An arginine near the start of the target's chain sits on a helix, where it offers a binder both a positive charge and a long flank to lie against. It belongs to a PRD domain-containing protein from Bacillus thuringiensis, and its partner here is a helical minibinder of 74 residues, changed one swap at a time. Every structure and binding outcome below is a computational prediction rather than a measurement.

Target sequence: MQYTEKVRLENLIKCEVVDPKAGELTLTFIGKLYKKYAYTLNSQKVQMLSTHMAIALTRILRKELIEQNFYEEIKTEIKSSPYLAEAKDEITWLSQKLGEEIPDHERAYLYLHYISLLQDINLRKEVTN

Starting binder: DEDEKEELIEDLEEELEQLMEFKDRFEKKAEEYEESRDGDNEEDSSTRRLLIFMRKILEIILNTLKKIIEAIEE

The two are predicted to dock like this:
């Protein structure tokens, strides 16, 4: 298999843990991400992003709610991130393609994963210098 | 099928194990930083915020993986 993200998502769809629409949209998003950042991305973190994004989109499509109230703490720290504007653009794109509004708690969750991925790139630059 | 399901679980469990080991190392380094920090200057405040953010990310990721594995095993 050439793409670990694709194989995992296909298997999650077969197990009905991920909705097929959510899985396909996630793969499209990952393709856009690789075009933008190419080989600077950590492949393990991209696989984590793909899995968690597909799960979040599936919850949105199924109208399921997250009980944890962690997004208020994470939302505050996310606002200080230099990657917030980019994260907002990408999440807006997801909402448009999904055809659903992304609830605030899922939005914060997706911001968390996206910003964490970009911060990893920044942290590695500081260590190597 | 059942073979693919087991391969998926093993893939996710391997990632879970690697992240748990990373979390343990991260927590140890974070404690060392907190014990050696030089008061409330702005640079230490930014690093502290980053550590808190990373800790919350790791916790959420680990819990999500555990829930996914449980859902597959049902």
């Amino acid at each position: 298999m050439q793409y670990t993200e694709k194989v995992r998502l296909e298997n999650l769809i077969k197990c009905e843990v991920v909705d097929p629409k959510a899985g396909e949209l996630t793969l499209t998003f990952i393709g856009k991400l690789y075009k933008k950042y190419a080989y600077t991305l950590n492949s393990q973190k991209v696989q984590m992003l793909s899995t968690h994004m597909a799960i979040a989109l599936t919850r949105i499509l199924r109208k399921e709610l997250i009980e944890q109230n962690f997004y208020e703490e994470i939302k505050t720290e996310i606002k200080s991130s230099p990657y917030l504007a980019e994260a907002k653009d990408e999440i807006t794109w997801l909402s448009q393609k999904l055809g659903e509004e992304i609830p605030d708690h899922e939005r914060a969750y997706l911001y968390l994963h996206y910003i964490s991925l970009l911060q990893d790139i920044n942290l590695r630059k500081e260590v190597t210098n | 099928d059942e073979d693919e399901k087991e391969e998926l679980i093993e893939d996710l469990e391997e990632e879970l194990e690697q992240l748990m080991e990373f979390k343990d190392r991260f927590e140890k380094k974070a404690e060392e930083y907190e014990e050696s920090r030089d008061g409330d200057n702005e640079e230490d405040s930014s690093t502290r915020r980053l550590l808190i953010f990373m800790r919350k990310i790791l916790e959420i990721i680990l819990n999500t993986l555990k829930k996914i594995i449980e859902a597959i095993e049902e």

The arginine is target R8. In the starting model, D11 and E15 on the binder's first helix form salt bridges with it, while binder L8 and L12 rest against it. The binder's third helix lays a hydrophobic stripe, including F53, I57, I60, I61 and I68, across a target surface that takes in L112, Y109, M48 and I55.

The first variant, L8V, is predicted to weaken binding. The binder's leucine touches target R8, N11 and L12, and with the shorter valine the binder can no longer be placed reliably. Lost reach is a possible cause, but there are no trustworthy new contacts to compare.

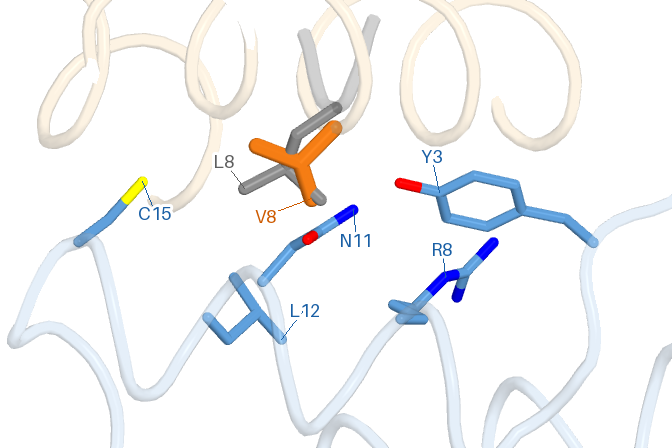
Binder swap L8V near target R8, N11 and L12, with the old side chain in gray, the new one in orange and target residues in blue. Throughout, dashed lines are the polar contacts of just the one model drawn; the discussion ignores those that don't recur across predictions.

With L8F, predicted binding is also reduced. The aromatic ring leaves the binding geometry uncertain too, which suggests that the starting design needs something close to leucine's shape beside target R8, N11 and L12. The leucine stays.

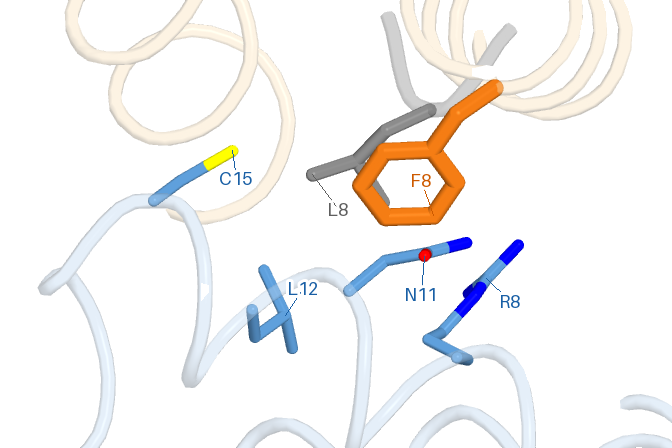
Binder swap L8F beside target R8, N11, L12 and C15.

On the third helix, I61Y is predicted to strengthen binding. The isoleucine lies against target M48, H52 and H113. Tyrosine keeps M48, trades the histidines for target T51 and makes a hydrogen bond to target R8. Nearby, binder I57 picks up target H113, and binder T64 moves from target H52 to I55.

Tyrosine seems to suit this spot because its ring can cover the methionine while its hydroxyl reaches the arginine, so both binder helices now engage the same target residue. This variant becomes the best design so far, and the next swaps are made on it.

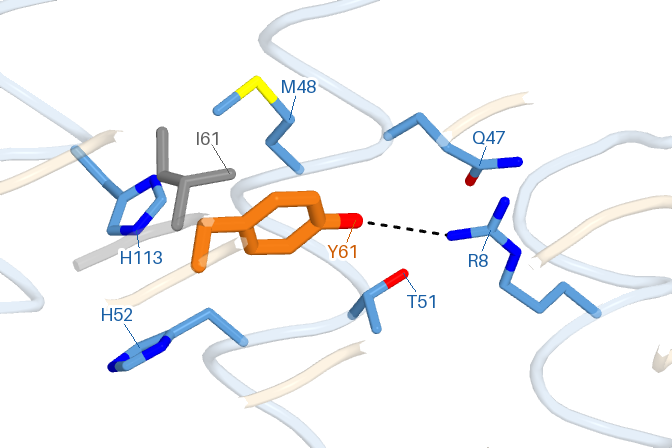
Binder swap I61Y among target R8, M48, T51, H52 and H113.

F53V leaves predicted binding essentially unchanged. The phenylalanine, earlier on the third helix, meets target E77 and L112, and valine keeps both while adding target S116. A large ring is apparently optional here, but the swap offers no advantage and is not kept.

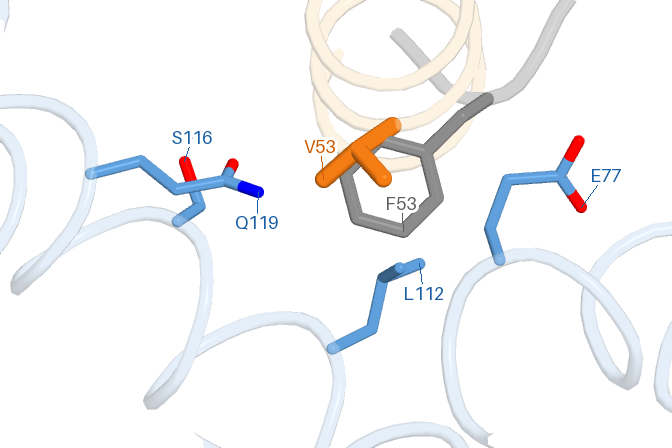
Binder swap F53V with target E77, L112, S116 and Q119.

R49L is computed to be about neutral as well. Arginine and leucine both lean on target E77, and binder K56 gains contact with target F70 and L112. Removing a positive charge beside a glutamate might look costly, but this arginine is modelled as packing there without a salt bridge. The binder keeps R49.

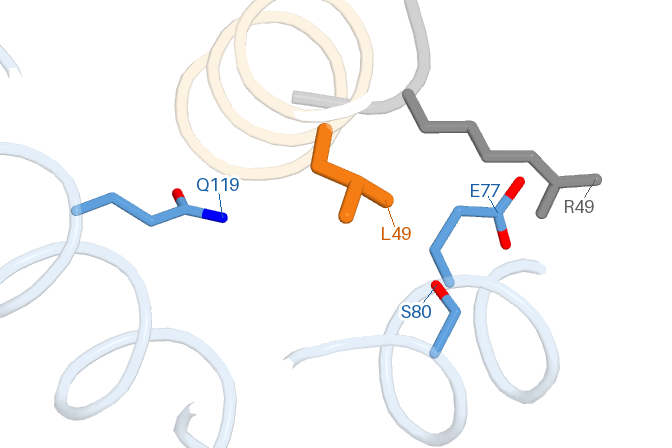
Binder swap R49L near target E77, S80 and Q119, with the old binder laid onto the new pose.

Back on the first helix, E15H is expected to hurt binding badly. The glutamate forms a salt bridge with target R8 and a hydrogen bond with target Q44, whereas histidine merely rests against target R8 and Q47. Binder Y61 also loses its hydrogen bond to R8, so the acid may be holding the arginine where the tyrosine can reach it. New packing elsewhere does not compensate, and the swap is dropped.

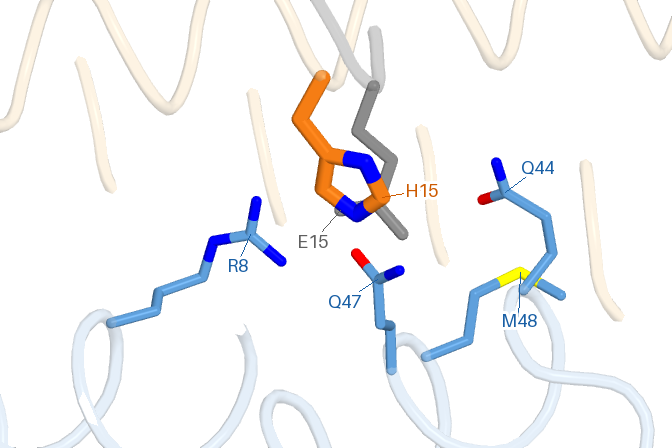
Binder swap E15H with target R8, Q44, Q47 and M48.

L8V, now made in the design carrying Y61, has no clear effect on predicted binding. Leucine touches target Y3, N11 and L12, while valine touches N11 and C15. The salt bridge from binder E4 to target K14 goes, and binder I72 gains target C15 and V17. The swap is not adopted, but the contrast with its earlier result suggests that Y61 makes the interface more forgiving.

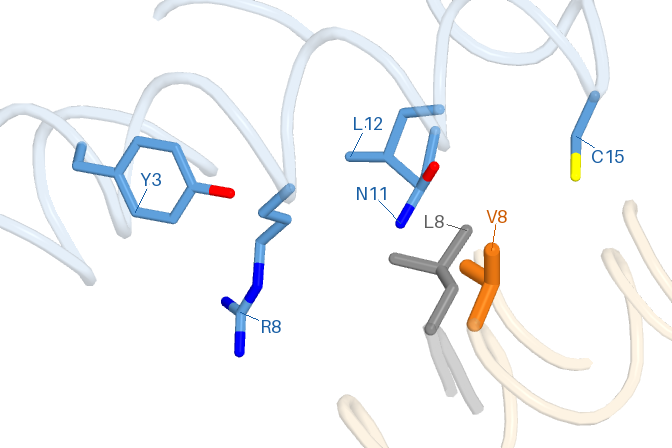
Binder swap L8V in the Y61 design, beside target Y3, N11, L12 and C15.

With E7Y, predicted binding is again unchanged. Binder E7 only grazes target Y3, and the tyrosine finds no lasting partner. This first-helix position seems too peripheral for a ring to add much, so the glutamate remains.

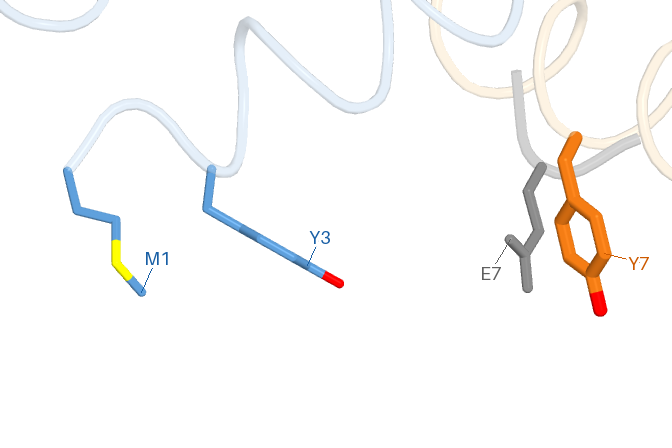
Binder swap E7Y near target M1 and Y3.

E15Q is computed to be strongly unfavorable. Glutamine has nearly the shape of glutamate but no charge, and it gives up target R8 and Q44 to hydrogen-bond with target Q47. As with histidine, binder Y61 loses its bond to R8 and binder T64 leaves target I55. Together the two swaps point to the negative charge as the feature that matters, and E15 stays.

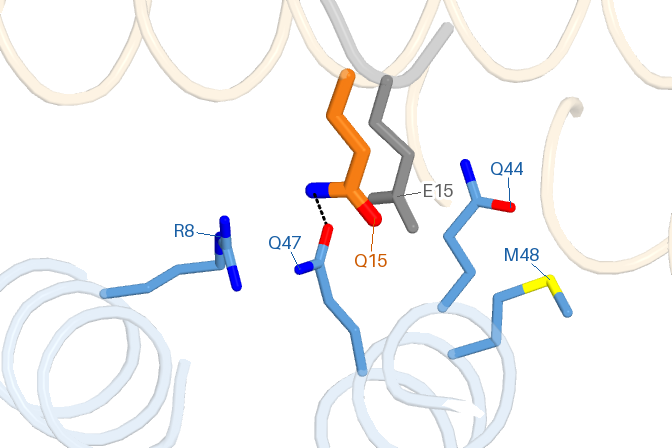
Binder swap E15Q among target R8, Q44, Q47 and M48.

L8I makes little difference to predicted binding. Of the leucine's target partners, Y3, N11 and L12, isoleucine retains only N11. Binder I72 reaches target C15 and binder R49 forms a hydrogen bond to target S80, which may offset the loss. The swap is set aside.

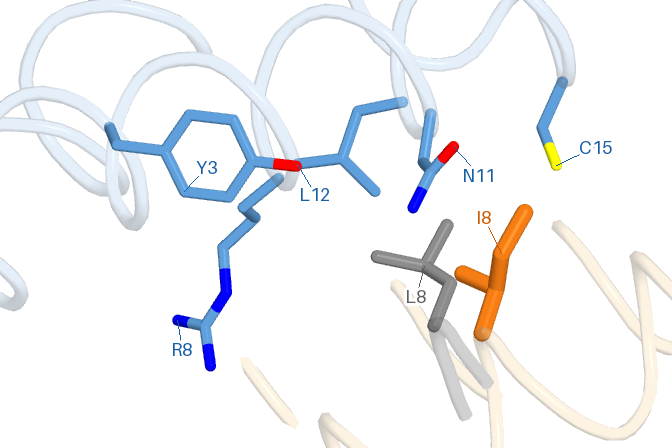
Binder swap L8I beside target Y3, N11, L12 and C15.

In the middle of the third helix, I57M is expected neither to help nor to hurt. The longer, flexible methionine keeps the isoleucine's contacts with target L112 and H113 and extends to M48 and S116. Touching more of the target does not by itself improve the prediction, and the binder retains I57.

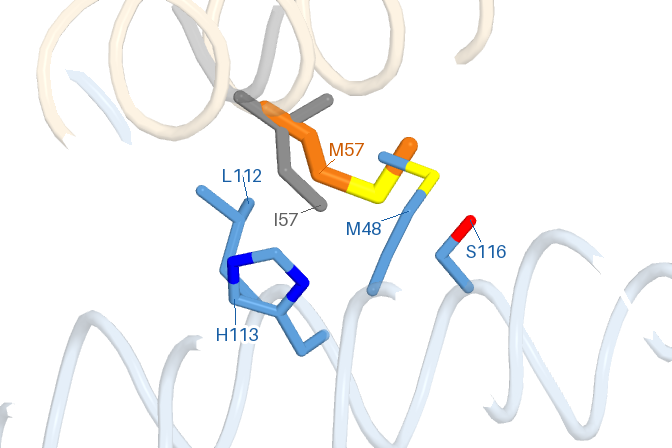
Binder swap I57M with target M48, L112, H113 and S116.

Farther along that helix, I68Y sharply reduces predicted binding. Both side chains sit against target V17 and I55, and the binder's first helix even gains packing on target K14 and C15, so the contacts do not explain the drop. The ring may simply be too bulky or too polar for this aliphatic patch. The isoleucine is kept.

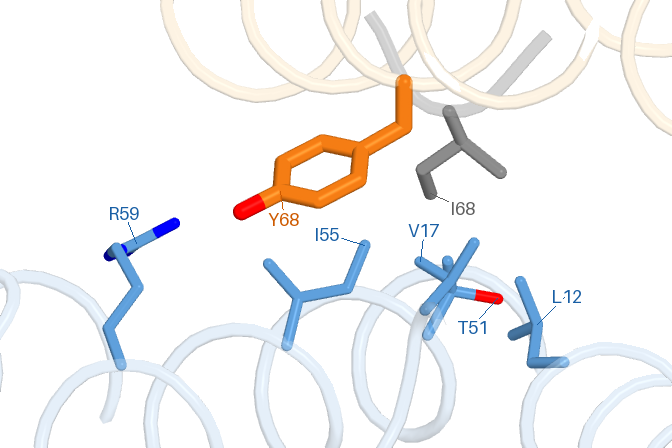
Binder swap I68Y near target L12, V17, T51, I55 and R59.

Y61F is predicted to weaken binding greatly. The swap removes only the hydroxyl, and with it the hydrogen bond to target R8. The ring leaves target T51 and settles on M48, H52 and H113, the same partners the original isoleucine had. This is good evidence that tyrosine's advantage depends on its polar tip, and Y61 stays.

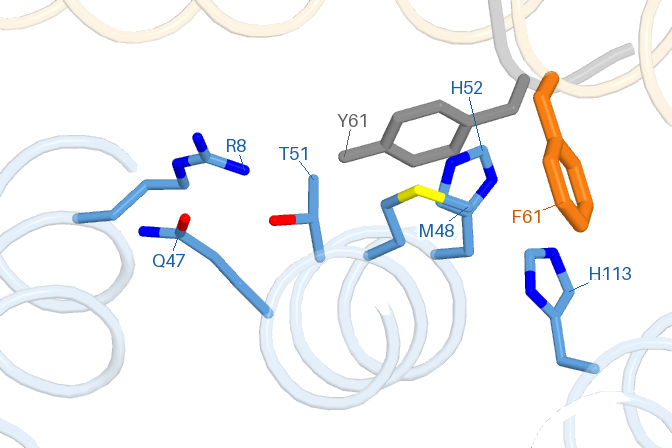
Binder swap Y61F among target R8, M48, T51, H52 and H113.

On the first helix, D11L is computed to be unfavorable. The aspartate lies against target Y3 and forms a salt bridge with target R8, while leucine makes no consistent contact at all. Binder L19 also slips off target M48. The arginine appears to favor an acid here too, although the cost is smaller than at binder position 15. The swap is discarded.

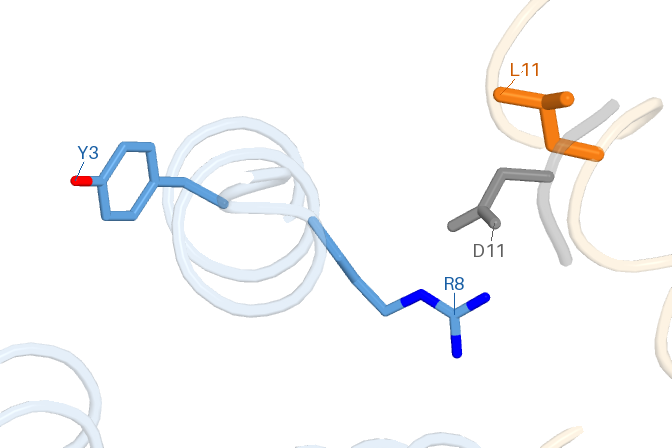
Binder swap D11L beside target Y3 and R8.

L8Q brings a large fall in predicted binding. Glutamine holds on to target N11 but loses Y3 and L12. The effects spread along the binder's helix: E4 loses its salt bridge to target K14, L12 comes away from target R8, and L19 from target M48. Isoleucine also touches only N11 and is tolerated, so glutamine's polarity is a likelier culprit than the missing local contacts. Leucine remains in place.

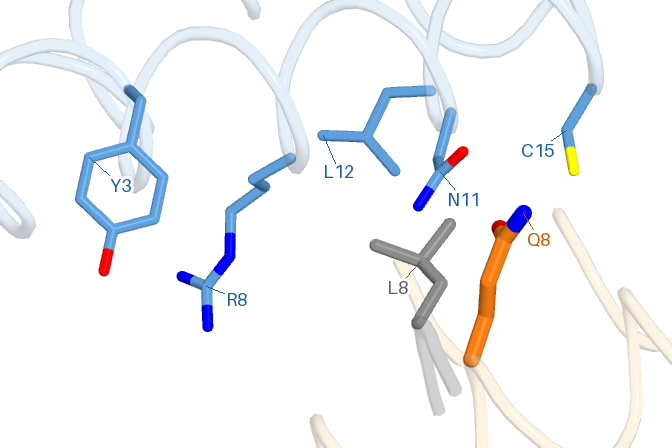
Binder swap L8Q with target Y3, R8, N11, L12 and C15.

On the third helix, I60N improves predicted binding. Asparagine rests against target Y109 just as isoleucine does, and binder R49 gains a hydrogen bond to target S80. That bond also appears with the neutral L8I, so the contacts offer no full explanation. Perhaps a smaller, polar side chain lets the helix settle more comfortably. I60N joins I61Y in the best design so far.

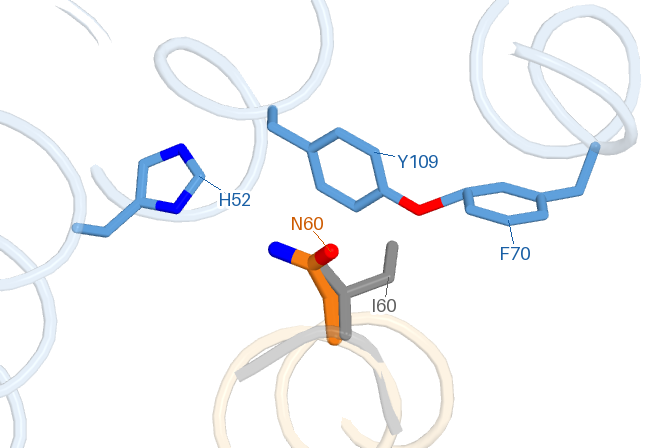
Binder swap I60N near target H52, F70 and Y109.

Made on that design, Y61M is expected to hurt binding severely. The tyrosine here hydrogen-bonds to both target R8 and T51, and methionine replaces those bonds with simple packing on target M48 and H113. Polar links vanish elsewhere too: binder E15 to target Q44, binder R48 to target E77, and binder R49 to target S80. Like isoleucine and phenylalanine, methionine has no hydroxyl to offer, which probably explains the result. Tyrosine is retained.

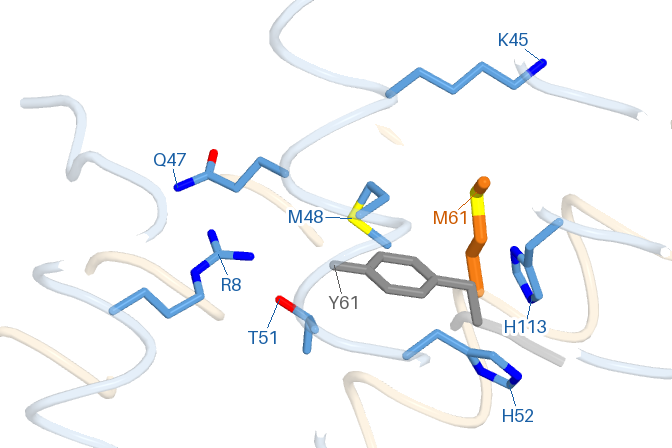
Binder swap Y61M among target R8, M48, T51 and H113.

L50T leaves predicted binding about where it was. Leucine and threonine alike only brush target Q119, so this third-helix position probably lies too far out for the difference to matter. The swap is not carried forward.

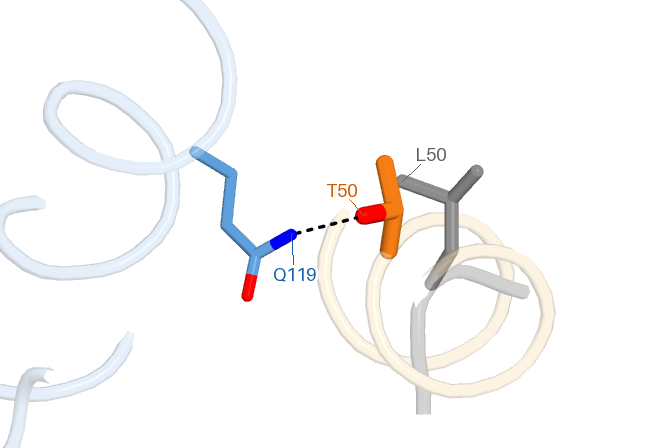
Binder swap L50T beside target Q119.

The best design overall is I60N+I61Y. Its predicted binding is much improved over the start, and its interface is modelled with confidence.

Final binder: DEDEKEELIEDLEEELEQLMEFKDRFEKKAEEYEESRDGDNEEDSSTRRLLIFMRKILENYLNTLKKIIEAIEE

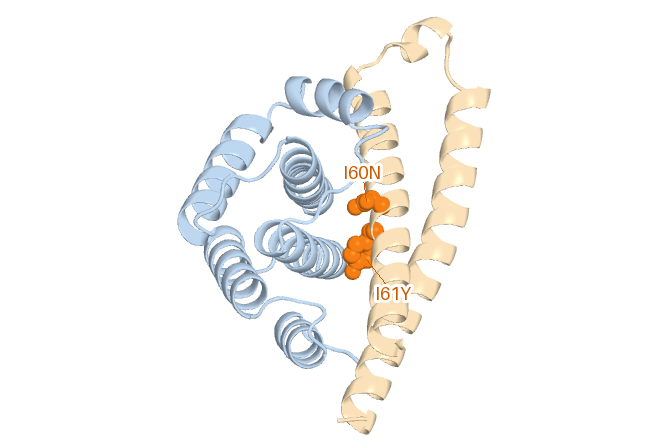
The whole final complex, with the target in pale blue, the binder in pale orange and the side chains changed by I60N+I61Y as orange spheres.

What the predictions favor most against this target is a binder organized around target R8. That means acids at binder positions 11 and 15 to pair with its charge, and a tyrosine at 61 that covers target M48 while hydrogen-bonding to R8 and T51. Close lookalikes are poor substitutes: glutamine at 15 and phenylalanine at 61 both carry large predicted costs.

Around that polar center, the models favor aliphatic side chains of modest size. Isoleucine at binder position 68 suits target V17 and I55, where tyrosine is best avoided. Leucine suits binder position 8, with valine or isoleucine tolerated once Y61 is present, while glutamine is unfavorable, as is phenylalanine in the starting design. At binder position 60, beside target Y109, asparagine is preferred to isoleucine, though the reason is unclear.

The rest is more permissive. Binder positions 53 and 57 cover target L112 and accept the other hydrophobic side chains tried, and the swaps at 7, 49 and 50 change little. Those are the places with room for variation, provided the charges and the hydroxyl around target R8 are left intact.